User: The target is a thioredoxin from Pseudomonadota: MITNLTQENFNSQVAKAPGTHVIRFWASWCKPCTMAQPIFMKVAQAMQAEAHFAEVNIDTQPDLARRFGIRSIPTVVVAKDGEAVDGSMGVVDQGTLKALVKRHLD

The starting design is this nanobody: QVQLVESGGGLVQAGGSLRLSCAASRRLNGTYTVAWFRQAPGKEREFVAKITWLGGRTTYGDSVKGRFTISRDNAEYLVYLQMDSLKPEDTAVYYCAAHDILRRTPSGEYLYYWGQGTQVTVSS

The two are predicted to dock like this:
């Protein structure tokens, strides 16, 4: 399941939640984000028992995008136990995304 | 691409306090981690304190825990190190360092940005 993050639920869902959280930043006008979405969904479905998957729409949540300093999309950030620990900019393939997540599992 | 400038160093007597500042040339948010390190003459660089932006988590080296406090300003351009109960063994050059988890060297390691350092001298 992919959680839609907002300024209101971010602290409870990610910042103060235990475990590994994989967050994509996207917008509807972003064609590379559209290309990356099915890859993200496949990884989320395959790894939902191991990590939490979430997304931020930067148009509806500009404060979250600003809080993260997001300068380009698509961007994926991995957070672990309330700390941003890794990430990736641009479109990446499924294997690369899985490897990124696996580096931060317990 | 990010420049860091430390300030606030100086000479202080044992038991005194100093506050160091680290000014960044751009906003340090979200994916940045900022840390203070120190290096005394003839010694290796030692971790002092770290603050993450996402959860605001702080971590301290054992030798300074309980005496030093790291914090940041609301505008996200400044990181502070409040140093209380100073001892002569705290004498060192203090460096501010930052890395962005989205930026890596060609070898895959995090790209660190370092300040020039500020001298702290604690007299007995």
């Amino acid at each position: 399941m992919i959680t839609n993050l907002t300024q209101e639920n971010f602290n409870s869902q990610v910042a103060k939640a235990p475990g590994t959280h994989v967050i994509r930043f996207w917008a509807s006008w972003c064609k590379p984000c559209t290309m990356a979405q099915p890859i993200f969904m496949k990884v989320a479905q395959a790894m939902q028992a191991e990590a939490h998957f979430a997304e931020v729409n930067i148009d509806t949540q500009p404060d979250l995008a600003r809080r993260f300093g997001i300068r380009s999309i698509p961007t994926v950030v991995v957070a672990k136990d309330g700390e941003a620990v890794d990430g990736s900019m641009g479109v990446v393939d499924q294997g690369t995304l899985k490897a990124l997540v696996k580096r931060h599992l317990d | 691409q990010v420049q860091l400038v430390e300030s606030g160093g100086g000479l202080v007597q044992a038991g005194g306090s100093l506050r160091l500042s680290c000014a960044a040339s751009r906003r340090l948010n979200g994916t940045y981690t900022v840390a203070w390190f120190r290096q005394a003459p003839g010694k290796e660089r030692e971790f002092v304190a770290k603050i993450t932006w996402l959860g605001g988590r702080t971590t301290y080296g054992d030798s300074v825990k309980g005496r030093f406090t790291i914090s940041r300003d609301n505008a996200e351009y400044l990181v502070y190190l409040q140093m209380d109960s100073l001892k002569p063994e705290d004498t060192a050059v203090y460096y501010c360092a930052a890395h962005d988890i989205l930026r890596r060297t060609p070898s895959g390691e995090y790209l660190y940005y370092w300040g020039q350092g500020t001298q702290v001298t604690v007299s007995s």

How does it sit?

Reply: All structures and outcomes here are computer predictions, unconfirmed by experiment. Numbering runs sequentially along each chain, without an antibody scheme.

CDR1 lies against the target's helical Arg66 to Phe68. In CDR2, binder Leu54 nestles among target Phe10, Phe68 and Gly82 to Ala84, while Lys50 pairs with target Glu83. CDR3 follows the target strand from Ala84 to Gly87, where binder Arg104 forms a salt bridge with Asp86. This design is the first reference, and any mutant that improves on the reference replaces it.

User: Would Ile101Val + Tyr110Phe in the binder be a gain or a loss for binding?

Reply: A predicted gain, so both are carried forward. Val101 covers target Ala84, Val85 and Asp86 as isoleucine did, with one carbon fewer. Phe110 lacks tyrosine's hydroxyl and loses the hydrogen bond to target Val85's backbone, while binder Leu54 gains one to target Arg67. The contacts don't reveal which substitution helps.

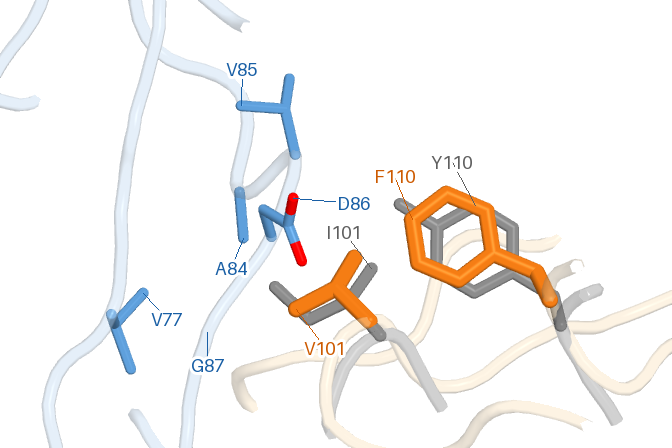
Ile101Val + Tyr110Phe near target Ala84 to Asp86, with old side chains gray, new ones orange and target residues blue. Here and below, any dashes link polar atoms that lie close in one sampled model; the text counts only contacts that most of the models share.

User: Arg27Gln + Leu102Ile: good idea or bad idea?

Reply: Bad idea; predicted binding drops. Arg27 only grazes target Arg66, and glutamine makes no lasting contact. Leu102 reaches target Thr75, Gly87 and Met89, whereas isoleucine keeps only Gly87. Branching nearer the backbone may cost it that reach.

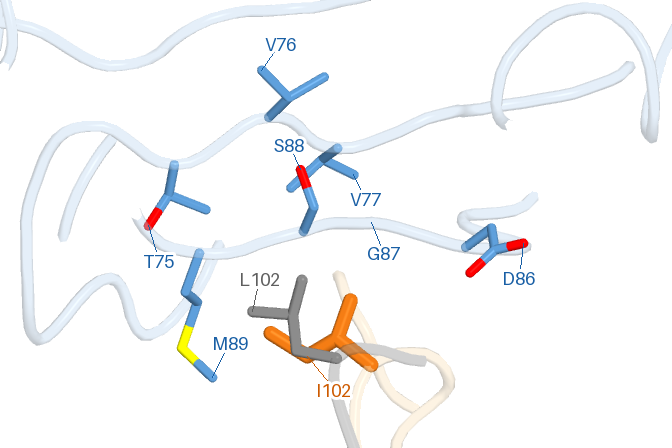
Leu102Ile beside target Thr75, Gly87 and Met89.

User: Would Arg26Glu + Arg104Ser lose grip on the target?

Reply: Yes, its modelled grip loosens. Glu26 turns a like-charge encounter with target Arg71 into a salt bridge. Ser104 escapes the repulsion of target Arg103 but gives up the salt bridge to Asp86, which appears to be worth more.

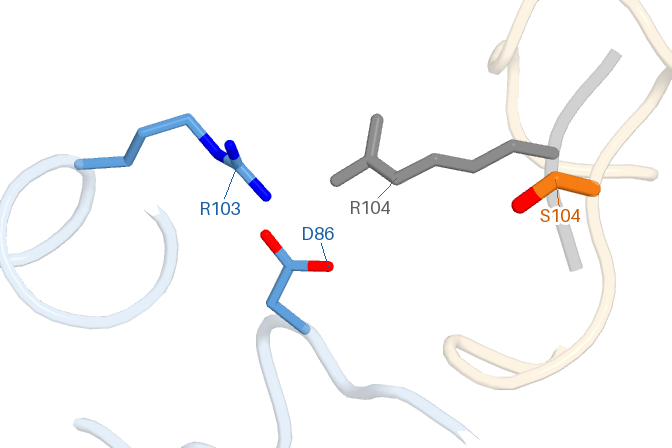
Arg104Ser with target Asp86 and Arg103.

User: Is Lys50Tyr + Leu54His + Gly55Ile a gain or a loss?

Reply: A large predicted loss, with no reliable placement on the target. Tyrosine removes the charge that pairs with target Glu83, histidine brings polarity to the patch around Phe10 and Phe68, and isoleucine adds bulk near Gly82. Any of these could be responsible.

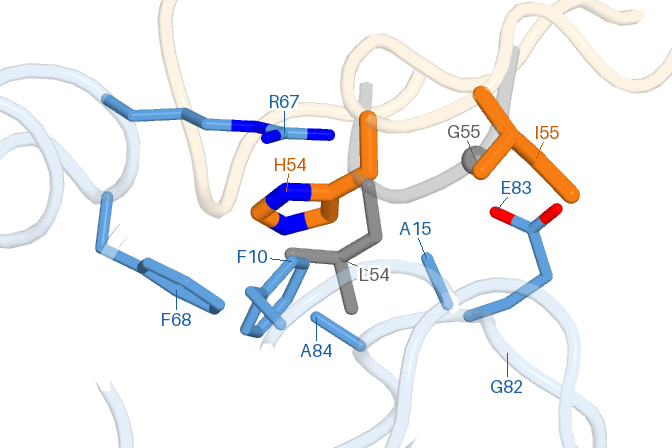
Leu54His + Gly55Ile near target Phe10, Phe68 and Gly82.

User: Is Trp53Asp + Leu54Phe + Arg104His a good idea?

Reply: No, affinity is expected to fall. Position 53 goes from no steady contact to brushing target Arg67. Phe54 adds packing against target Ala15 and Ala79 but loses the backbone bond to Arg67. His104 holds target Asp86 by a hydrogen bond, probably a poorer anchor than arginine's salt bridge.

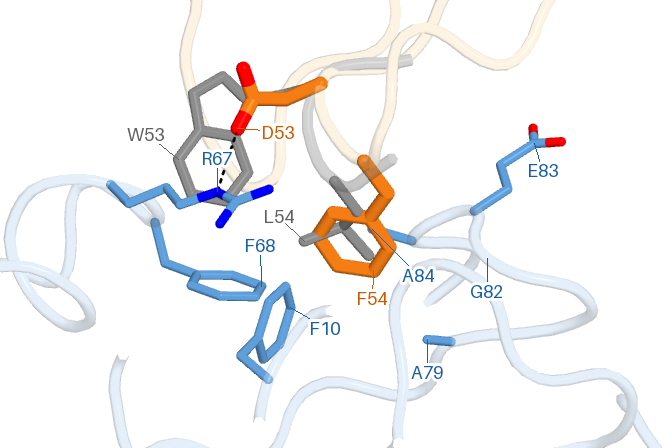
Leu54Phe + Trp53Asp near target Phe10, Arg67 and Phe68.

User: Would Val101Tyr + Phe110Ile loosen the grip?

Reply: Yes, severely in the prediction, which finds no dependable binding position. Val101 sits against target Ala84 to Asp86, where a tyrosine ring may be too bulky. Phe110 merely skims that strand, though replacing it could disturb CDR3 itself.

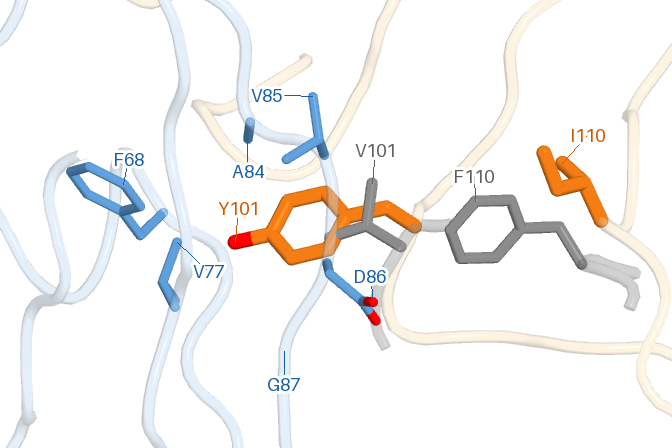
Val101Tyr + Phe110Ile along target Ala84 to Gly87.

User: Gain or loss for Arg27Ser + Asn29Ile + Thr33Tyr?

Reply: A heavy computed loss, and the pose becomes uncertain. Isoleucine cannot make Asn29's side-chain hydrogen bond to the backbone of target Arg66, and serine shortens the marginal contact at 27. Tyrosine may crowd target Glu83 and Ala84, which Thr33 just reaches. No single cause can be separated out.

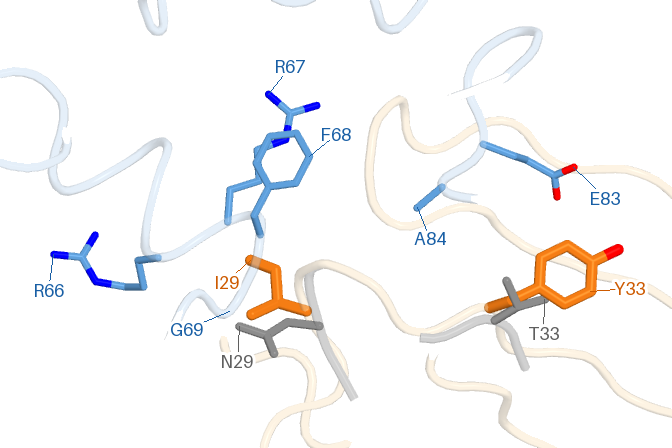
Asn29Ile + Thr33Tyr near target Arg66, Glu83 and Ala84.

User: Good or bad idea: Thr52Val + Arg57Ser + Asp100Pro?

Reply: Bad; predicted binding drops sharply, leaving no trustworthy pose. Valine removes a hydroxyl beside target Glu83, and serine replaces the arginine that bonds to target Asp81's backbone. Asp100 hardly contacts target Arg71, but proline could distort CDR3 just before Val101.

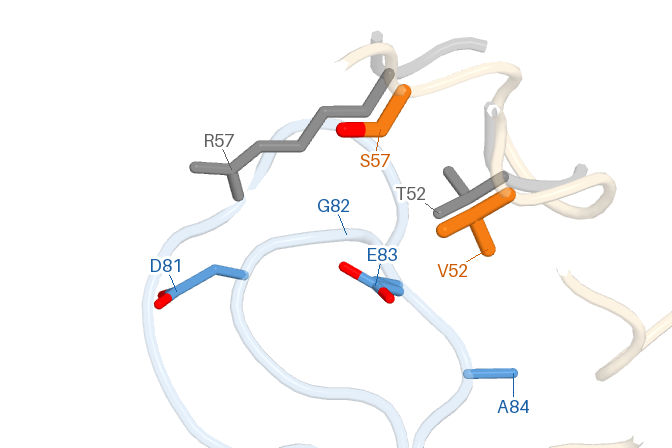
Arg57Ser + Thr52Val near target Asp81 to Ala84, with the mutant laid onto the reference pose.

User: Does Leu54Phe + Phe110Pro lose grip?

Reply: Yes, the computed grip weakens. Phe54 meets target Phe10, Ala15 and Phe68 but loses leucine's packing on Gly82 to Ala84 and its backbone bond to Arg67. Pro110 drops the faint contact with target Val85 and Asp86. The ring may fit awkwardly, or proline may reshape the loop.

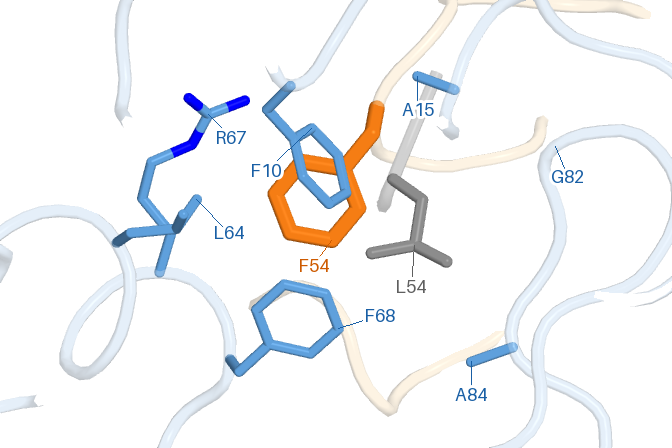
Leu54Phe among target Phe10, Ala15 and Phe68.

User: Would Gly30Leu + Asp100Asn be a gain or a loss?

Reply: A predicted gain, and this becomes the reference. Leu30 keeps glycine's backbone hydrogen bond to target Arg67 and adds a nonpolar side chain against Phe10, Arg67 and Phe68. Asn100 has no steady contact, so covering those target rings is the likelier explanation. Binder Thr52 also gains a bond to target Gly82's backbone, while Leu54 loses its bond to Arg67.

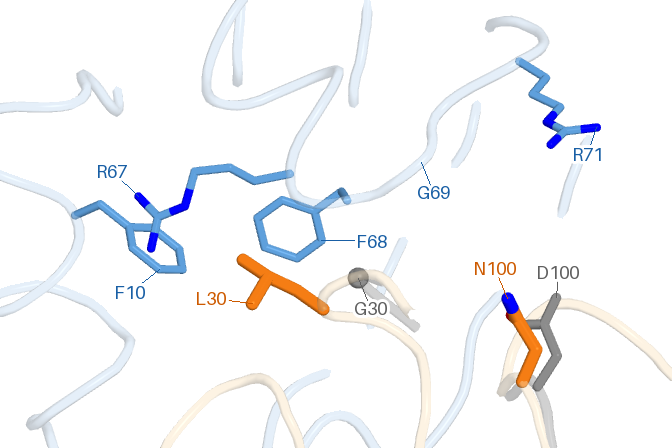
Gly30Leu + Asp100Asn with target Phe10, Arg67, Phe68 and Arg71.

User: Leu54Phe + Val101Ile: good idea or bad?

Reply: Bad idea; modelled affinity declines. Phe54 adds target Val14, Phe68 and Ala79 while leaving Ala84, and Ile101 adds target Val77. Touching more residues need not mean fitting better. Every mutant with Phe54 so far falls behind, which suggests the ring is unsuitable, though it never appears alone.

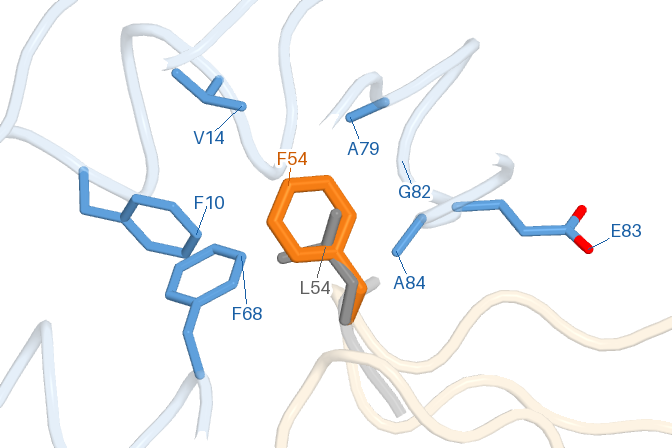
Leu54Phe near target Phe10, Val14, Phe68 and Ala79.

User: Would Leu30Phe + Leu54Met lose grip?

Reply: No, its predicted grip stays about the same, so the reference stands. Phe30 repeats leucine's contacts with target Phe10, Arg67 and Phe68. Flexible Met54 trades target Ala15 for Phe68 and Ala79, and binder Thr52 loses its bond to target Gly82. Both sites seem to accept these nonpolar alternatives, unless their effects cancel.

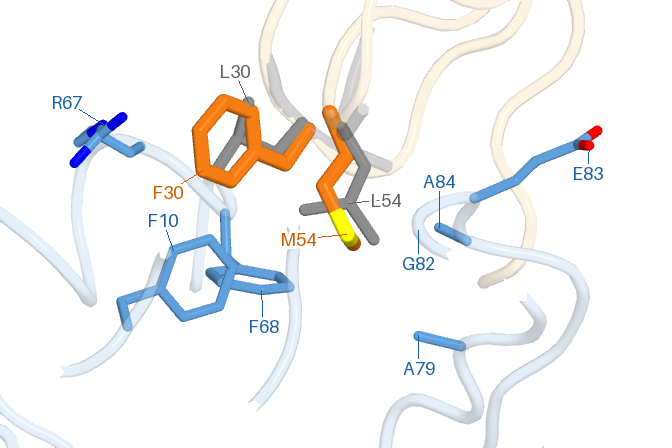
Leu54Met + Leu30Phe around target Phe10 and Phe68.

User: Is Asn29Leu + Thr52Ser a gain or a loss?

Reply: A large predicted gain, and both join the reference. Asn29 rests on target Phe68 and Gly69; leucine rests on Arg67 and Gly69, perhaps covering the nonpolar stem of that arginine. Ser52 sheds a methyl group but keeps threonine's contacts with target Gly82 and Glu83. Binder Arg57 also gains a salt bridge to target Asp81. The credit can't be divided between the substitutions.

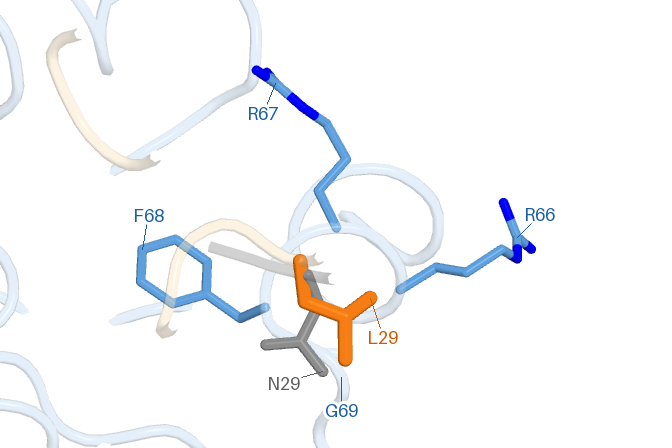
Asn29Leu beside target Arg66 to Gly69.

User: Good or bad idea: Leu30Gln + Val101Tyr?

Reply: Bad idea; expected binding falls steeply. Polar Gln30 loses the packing around target Phe10 and Phe68 and the backbone bond to Arg67, and binder residues 29 and 31 lose packing too. Tyr101 adds hydrogen bonds to the backbones of target Phe68 and Gly87, yet its bulk may help push CDR1 away.

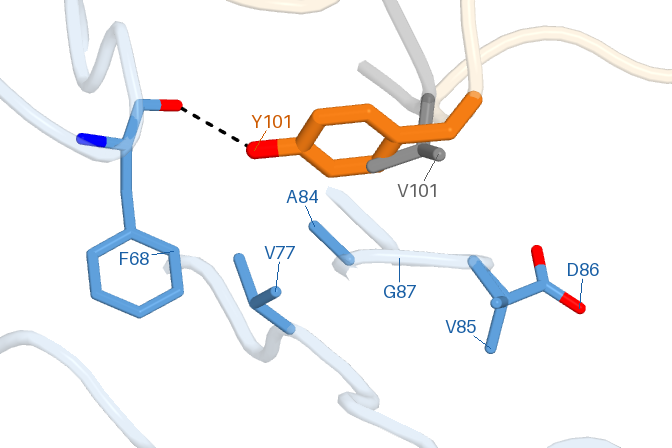
Val101Tyr near target Phe68, Val77 and Ala84 to Gly87.

User: If Tyr32Asp + Arg57Thr + His99Tyr were made, would it lose grip?

Reply: No, its modelled grip tightens, making it the reference. Thr57 gives up the salt bridge to target Asp81, but bonds to the backbones of Asp81 and Gly82 and packs against Gly82 and Glu83. That close fit may explain the gain, since position 32 stays out of contact and Tyr99 only grazes target Glu83. Binder Thr31 also gains a bond to target Phe68's backbone, while Ser52 loses its bond to Gly82.

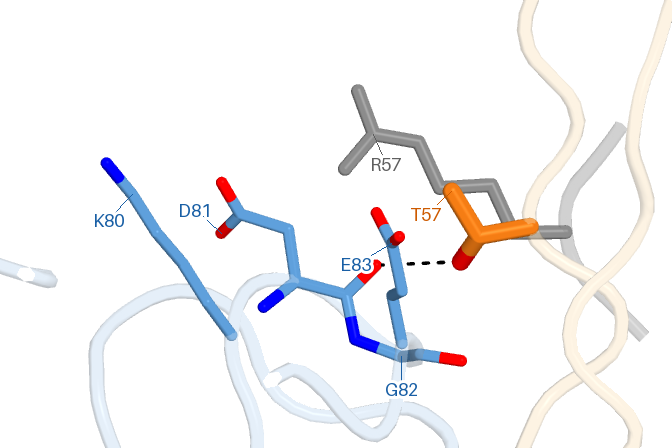
Arg57Thr against target Lys80 to Glu83.

User: Gain or loss for Leu30Gly + Val101Leu?

Reply: A large computed loss. Gly30 keeps the backbone bond to target Arg67 but loses all of leucine's packing, which again points to that side chain's value. Leu101 touches the same target residues as valine, Ala84 to Asp86, yet binder Lys50 loses its salt bridge to target Glu83, so the larger side chain may shift the fit.

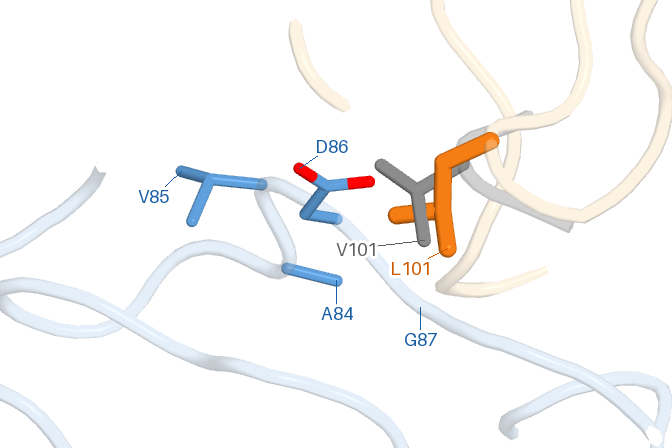
Val101Leu against target Ala84 to Gly87.

User: Which design is best overall?

Reply: The last reference, with a confidently modelled interface and far better predicted binding than the start. It carries Asn29Leu + Gly30Leu + Tyr32Asp + Thr52Ser + Arg57Thr + His99Tyr + Asp100Asn + Ile101Val + Tyr110Phe.

Its sequence is: QVQLVESGGGLVQAGGSLRLSCAASRRLLLTDTVAWFRQAPGKEREFVAKISWLGGTTTYGDSVKGRFTISRDNAEYLVYLQMDSLKPEDTAVYYCAAYNVLRRTPSGEFLYYWGQGTQVTVSS

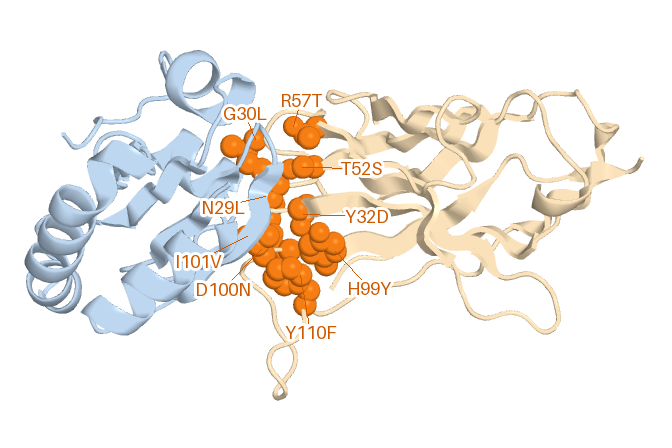
The final complex, with the target pale blue, the binder pale orange and side chains that differ from the start as orange spheres.

User: What does this target want from a binder?

Reply: The predictions favor nonpolar cover over target Phe10, Arg67 and Phe68: leucine at binder position 29, leucine or phenylalanine at 30, and leucine or methionine at 54. Along target Asp81 to Ala84, they favor small residues that bond to the backbone, namely Ser52, Gly55 and Thr57. On the target's strands, they favor compact Val101 and the reach of Leu102, with Lys50 and Arg104 pairing with target Glu83 and Asp86.

They disfavor glycine or glutamine at 30, rings at 54, anything larger than valine at 101, prolines in CDR3 and loss of either of those salt bridges. Similar residues may not be interchangeable, since Ile29 and Ser57 both appear in mutants that lose their pose. Because the substitutions always come in groups, each preference remains an inference.